Biochemist: The target is a cyanobacterial PepSY domain-containing protein: MKIDVRNAVVAAKEYFEGIQDMIGNSIDNILLEEIELSENKRFWYVTLGFNRPVTKTERTLLSDVISLGTKYEREYKIFTIDAETGEVKSMKIREV

The starting minibinder is: NNNRRLRINFRRIFPRLYRIYLYLRRQGYSDEEIKAKVAAAVKALIKEALEDEGDEELEEQFTELMYEEFELFALQQ

Folding the sequences together gives this model.
Amino acid sequence: MKIDVRNAVVAAKEYFEGIQDMIGNSIDNILLEEIELSENKRFWYVTLGFNRPVTKTERTLLSDVISLGTKYEREYKIFTIDAETGEVKSMKIREV
Amino acid sequence: NNNRRLRINFRRIFPRLYRIYLYLRRQGYSDEEIKAKVAAAVKALIKEALEDEGDEELEEQFTELMYEEFELFALQQ
């Protein structure tokens, strides 16, 4: 296992942020939520949580319960990181 | 579980660590004392999560990581 846990977390954060930059999203409050090392030590599983601002359309649909200010929804992604190379093998939606 | 590796759920742990942090601040401990006590708690949690895996290097890596990520969590509270 050549990639330590810190490098796995960095790889996940950089991969995620790079995609958000490419598509123009503003993502806030990225936090590490869970770490797992696979049984054979071949993969790191990194779960990140983050805030996604709700759209104006979503706010309109929820108008009776929405107060002023920007509203956020918490989302989670799980990253599979190759523990030998540091390659991000996948990024998937995670329900927590 | 005999070949299972570490799984740490920060989402569950960090709120509890934060309550301990607030308690220590209310008791009047210095920043340095609080840092040491929180670091010790983190180390104990990591040691327990690794059980008898025996990997001291992995313990240090996770201890460092958890403490740093806890600081990020605390800033957002």

Structural biologist: Every structure here is computed rather than measured, and each verdict on binding is a prediction drawn from a modeled interface.

Biochemist: What happens with valine in place of Glu69 and phenylalanine in place of Gln76, in the binder's third helix?

Structural biologist: Predicted affinity falls sharply. Glu69 forms a salt bridge with target Lys13 and rests against Leu32; valine, short and uncharged, only grazes Leu32. Phenylalanine cannot reproduce Gln76's hydrogen bond to target Asn29 and finds no lasting contact. Either loss could matter.

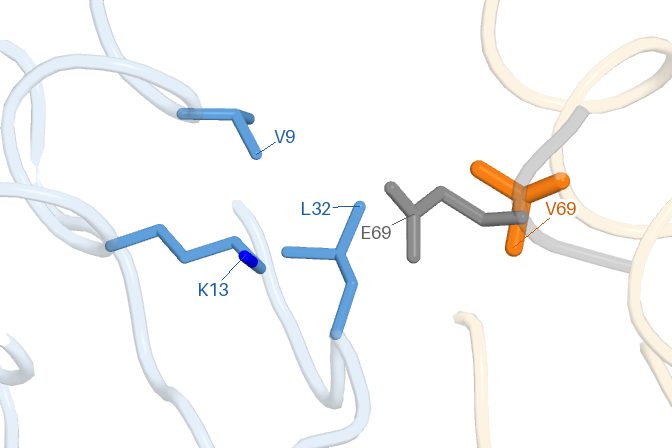
Valine in place of Glu69 near Val9, Lys13 and Leu32, with the old side chain gray, the new orange and target residues blue. Each close-up shows one of several predicted models, with close polar atoms joined by dashes; the discussion ignores those that don't recur across predictions.

Biochemist: And asparagine in place of Leu6, with tyrosine in place of Phe10?

Structural biologist: Computed binding goes down. Binder position 6 keeps its backbone hydrogen bond to target Leu37, and position 10 still lies against target residues 32 to 35, so the contacts don't explain the drop.

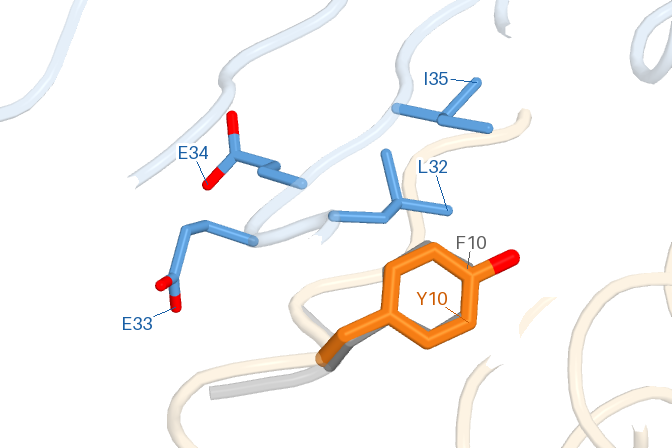
Tyrosine in place of Phe10 beside target Leu32, Glu33, Glu34 and Ile35.

Biochemist: What about proline in place of Arg5 and aspartate in place of Glu64?

Structural biologist: This design outperforms the start in silico and becomes the running best. Position 5, just before the binder's strand, trades contact with target Ser38 for Glu36 while keeping Glu39. Position 64 skims target Arg6 either way, and binder Glu53 gains a salt bridge to target Lys41. Proline may stiffen the approach to the strand, though its effect isn't isolated.

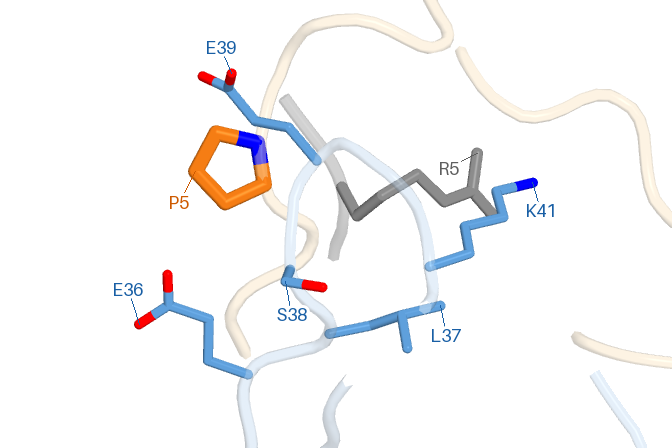
Proline in place of Arg5 near target Glu36, Ser38 and Glu39.

Biochemist: Suppose we have tryptophan in place of Arg7, asparagine in place of Arg11 and phenylalanine in place of Leu65?

Structural biologist: Predicted binding is much weaker, and the binder cannot be placed reliably. In the running best, Arg7 pairs with target Glu34 and Glu36, Arg11 lies against target Glu33 and Tyr76, and Leu65 meets target Val5, Val9 and Leu32. Removing two positive charges beside an acidic strand is a plausible cause, as is crowding by phenylalanine.

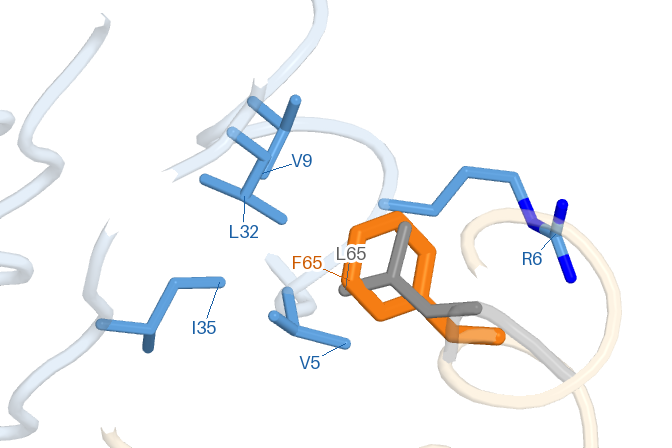
Phenylalanine in place of Leu65 near target Val5, Val9 and Leu32.

Biochemist: How about phenylalanine in place of Leu6, aspartate in place of Asn9 and tyrosine in place of Arg11?

Structural biologist: The set is predicted to be very damaging. Phe6 adds packing against target Leu37 and Trp44, but Asp9 brings a negative charge close to target Glu34, and Tyr11 loses touch with target Tyr76. Charge repulsion may outweigh the extra packing.

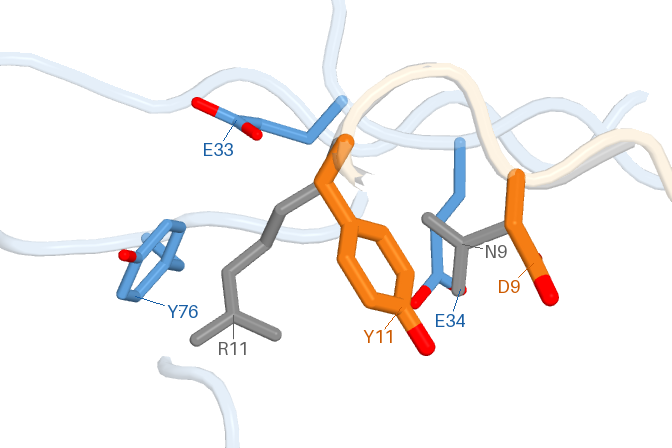
Tyrosine in place of Arg11 and aspartate in place of Asn9 near target Glu33, Glu34 and Tyr76.

Biochemist: What comes of tyrosine in place of Glu53 and isoleucine in place of Leu72?

Structural biologist: Predicted affinity rises, and both replacements carry forward. In a binder loop, Tyr53 leans on target Lys41 instead of forming a salt bridge; an aromatic ring can suit lysine's long hydrocarbon stem. Ile72 remains at the margin, brushing target Lys13, Ile30 and Leu31, while binder Gln76 picks up a hydrogen bond to target Asn29.

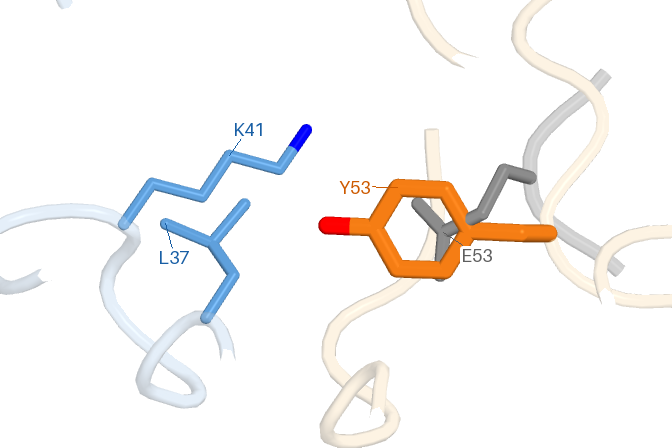
Tyrosine in place of Glu53 near target Leu37 and Lys41.

Biochemist: And tyrosine in place of Phe14, methionine in place of Leu50 and aspartate in place of Glu68?

Structural biologist: Computed binding goes up, making this the running best. In the binder's first helix, Phe14 hardly reaches target Leu32, whereas Tyr14 packs against Leu31 and hydrogen-bonds to the Leu32 backbone. Its hydroxyl is an appealing explanation, though unproven. Met50 stays off the interface, and Asp68 preserves the salt bridge to target Arg6. Binder Asn2 and Tyr53 also gain hydrogen bonds to target Lys41.

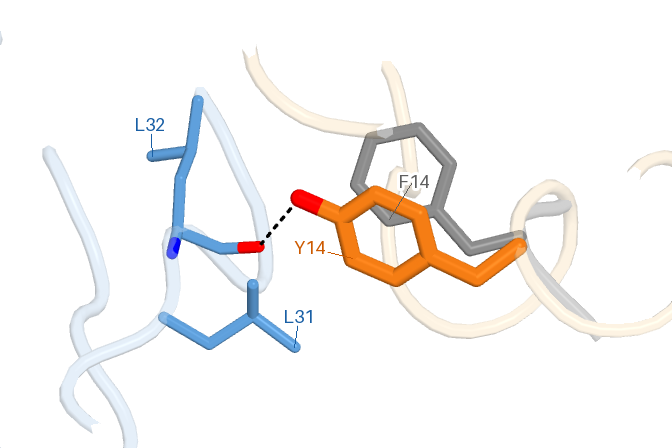
Tyrosine in place of Phe14 beside target Leu31 and Leu32.

Biochemist: What of glutamate in place of Arg7, alanine in place of Leu58 and arginine in place of Glu69?

Structural biologist: That design underperforms badly in silico, with no trustworthy binding arrangement. Two charge reversals remove the partners of target Glu34 and Lys13 and probably introduce repulsion. Alanine also trims a side chain that lightly touches target Met1, Leu37 and Trp44.

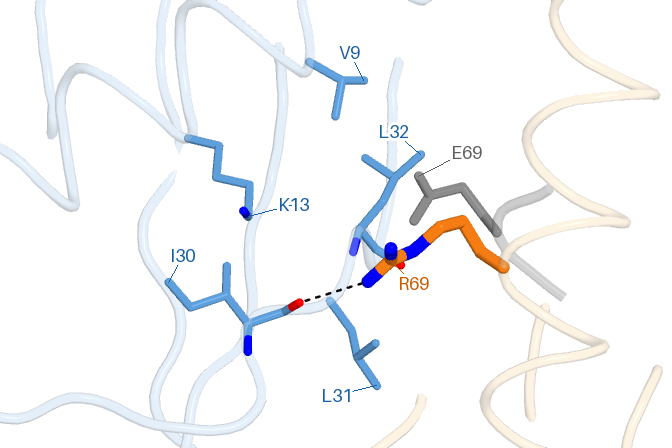
Arginine in place of Glu69 near target Lys13 and Leu32.

Biochemist: How does phenylalanine in place of Leu6 fare with asparagine in place of Leu58 and glutamate in place of Asp64?

Structural biologist: Predicted binding is weaker. Phe6 packs against target Leu37, but polar Asn58 gives up leucine's light hydrophobic contacts, and position 64 stays peripheral. Binder Asn2 and Tyr53 both let go of target Lys41, which may contribute.

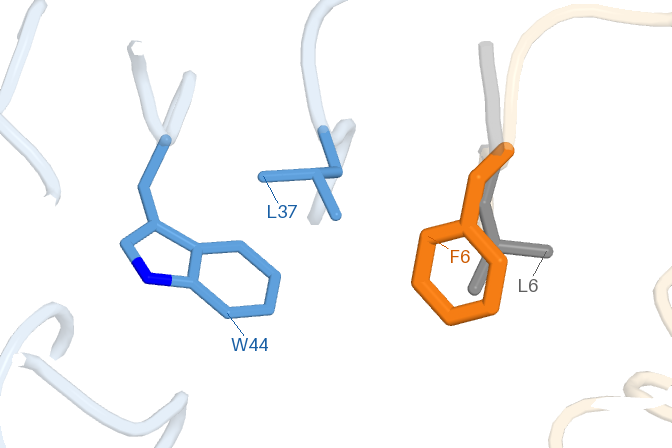
Phenylalanine in place of Leu6 beside target Leu37 and Trp44.

Biochemist: And phenylalanine in place of Leu6 with methionine in place of Leu65?

Structural biologist: Predicted affinity falls. Phe6 reaches target Leu37 and Trp44, and Met65 trades target Leu32 for Arg6 and Ile35. Meanwhile binder Pro5 slips off target Glu36, and Tyr53 loses its hydrogen bond to target Lys41. Added packing in one place may cost fit elsewhere.

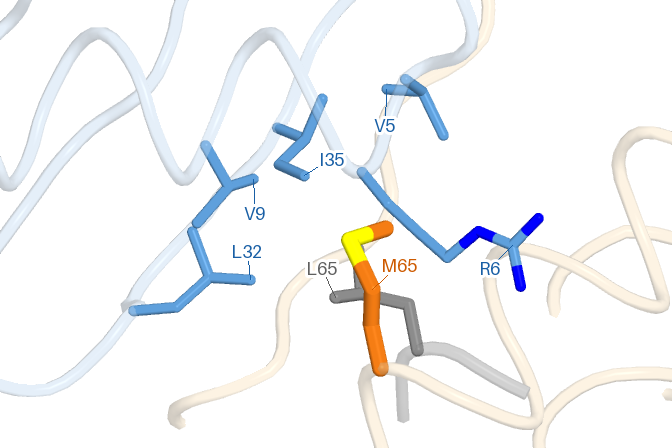
Methionine in place of Leu65 near target Val5, Arg6, Val9, Leu32 and Ile35.

Biochemist: What about tyrosine in place of Ile8, glutamine in place of Arg11 and threonine in place of Leu58?

Structural biologist: Computed binding goes down steeply. Tyr8 retains the backbone bond to target Ile35, but position 11 exchanges its backbone-to-backbone bond with target Glu33 for another hydrogen bond, and Thr58 makes no stable contact. Binder Asn2 also leaves target Lys41. The strand pairing may be strained.

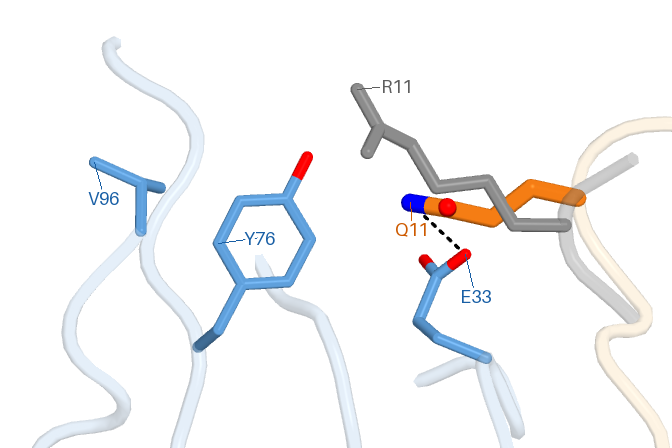
Glutamine in place of Arg11 near target Glu33, Tyr76 and Val96.

Biochemist: Suppose we take leucine in place of Pro5 and valine in place of Asn9?

Structural biologist: The pair is predicted to be severely damaging, and the binder shifts on the target. Pro5's contacts with target Glu36 and Glu39 vanish, as does Asn9's faint touch on Glu33 and Glu34. Neither replacement finds a steady partner, perhaps because greasy side chains suit this acidic edge poorly.

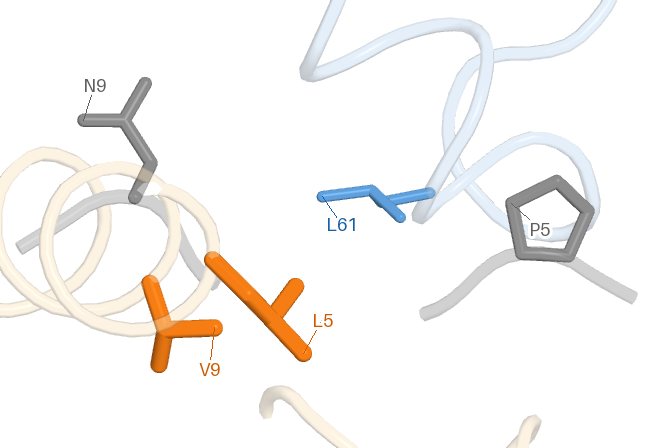
Leucine in place of Pro5 and valine in place of Asn9, with target Leu61 drawn and the old binder overlaid on the new pose.

Biochemist: And glutamine in place of Leu65, with tryptophan in place of Asp68?

Structural biologist: They are predicted to be tolerated, and the running best stays. Gln65 keeps target Val5 and Val9 but loses Leu32, while Trp68 abandons the salt bridge to target Arg6. New contacts from binder Leu58 and Gln61 to target Met1, Asp4 and Val5 may compensate.

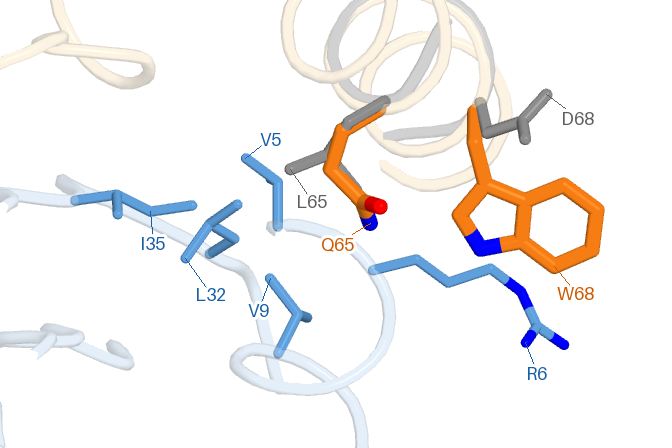
Glutamine in place of Leu65 and tryptophan in place of Asp68 near target Val5, Arg6, Val9 and Leu32.

Biochemist: What follows from aspartate in place of Tyr14 and lysine in place of Gln61?

Structural biologist: Predicted binding is far weaker. Lys61 sits more closely against target Asp4, but Asp14 loses both the packing on target Leu31 and the bond to Leu32's backbone. Binder Phe73 leaves Leu31 too, suggesting that a small, charged residue serves this hydrophobic spot poorly.

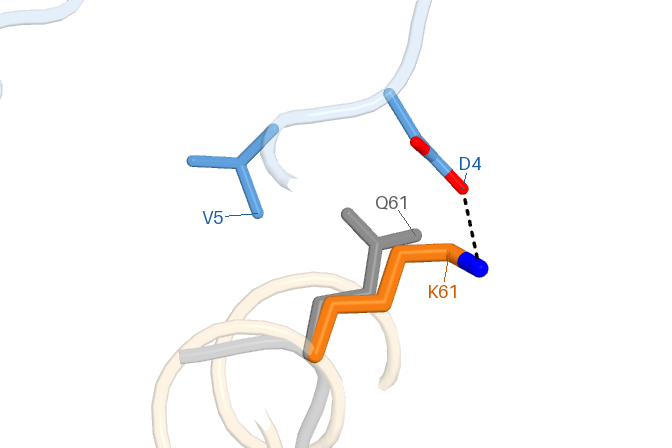
Lysine in place of Gln61 beside target Asp4 and Val5.

Biochemist: How about tyrosine in place of Phe62 and methionine in place of Ile72?

Structural biologist: Computed binding is about level, so neither is kept. Tyr62 holds target Val5 and Ile35 but loses Trp44, and Met72 loosens the contact with target Leu31. These similarly sized side chains seem to fit adequately.

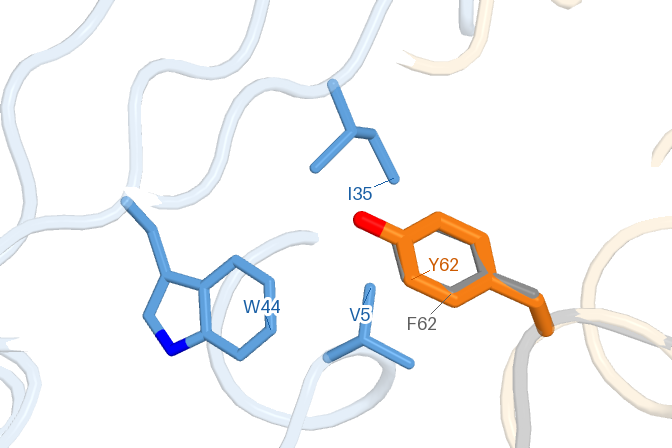
Tyrosine in place of Phe62 near target Val5, Ile35 and Trp44.

Biochemist: And leucine in place of Tyr53, with leucine in place of Glu69?

Structural biologist: Predicted affinity falls a long way. Leu53 cannot hydrogen-bond to target Lys41, and Leu69 still touches target Leu32 but cannot pair with Lys13. Both lysines lose polar partners, a likely cost.

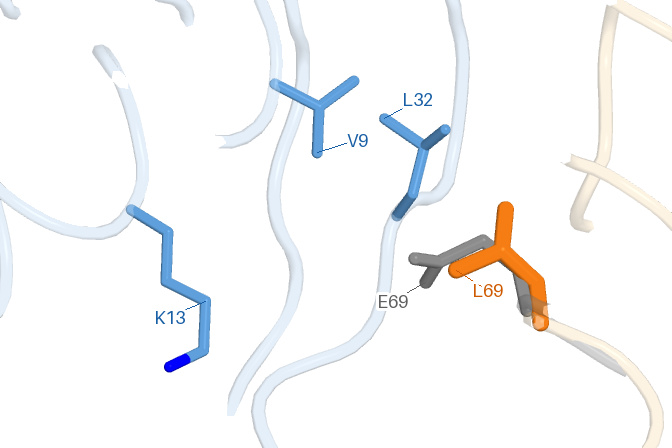
Leucine in place of Glu69 near target Val9, Lys13 and Leu32.

Biochemist: What about tyrosine in place of Phe10, asparagine in place of Arg11 and leucine in place of Glu69?

Structural biologist: The design underperforms the running best by a wide margin in silico. Positions 10 and 11 keep their backbone bonds to target Glu33 but no longer pack against it. The salt bridge to target Lys13 disappears, and binder Tyr14 releases target Leu31 and Leu32. The blame can't be divided.

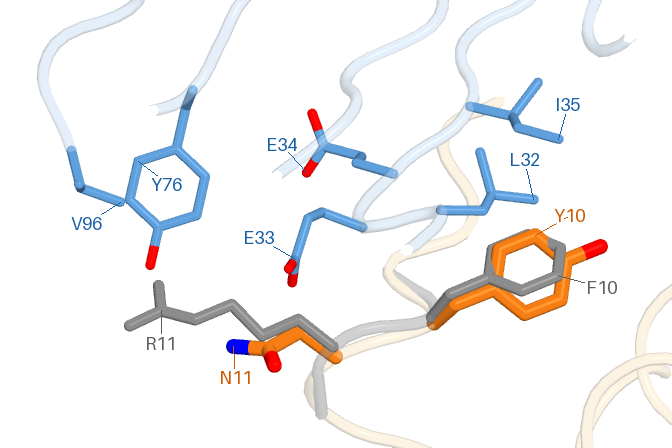
Tyrosine in place of Phe10 and asparagine in place of Arg11 near target Leu32, Glu33 and Ile35.

Biochemist: Which design is best overall?

Structural biologist: The one carrying Pro5, Tyr14, Met50, Tyr53, Asp64, Asp68 and Ile72. Its modeled interface is confident, and its predicted binding is far stronger than the start's: NNNRPLRINFRRIYPRLYRIYLYLRRQGYSDEEIKAKVAAAVKALIKEAMEDYGDEELEEQFTDLMYDEFEIFALQQ

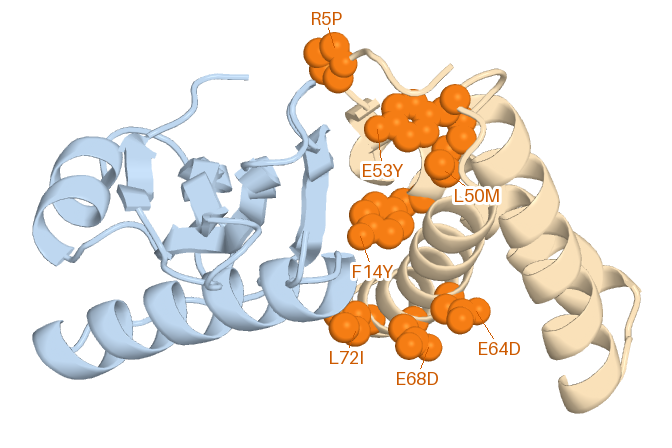
The final complex, with the target pale blue, the binder pale orange and side chains that differ from the start as orange spheres.

Biochemist: So what does this target want from a binder?

Structural biologist: The predictions favor backbone pairing along the target's acidic strand, from binder Leu6 to Leu37, Ile8 to Ile35, and Phe10 and Arg11 to Glu33. They favor complementary charges: arginine at binder positions 7 and 11 beside those glutamates, and glutamate at 69 facing target Lys13. Binder Phe10, Phe62, Leu65 and Phe73 cover the hydrophobic surface around target Val5, Leu31, Leu32 and Ile35. At the edges, proline suits binder position 5, while tyrosines at 14 and 53 hydrogen-bond to target Leu32's backbone and Lys41.

Binder positions 62, 65, 68 and 72 allow some latitude. The predictions argue against negative charge near the target's glutamates, losing binder Glu69 or either arginine, shrinking Leu58, and swapping out Leu6 or Phe10. Replacements always come in groups here, so each single-position preference remains an inference.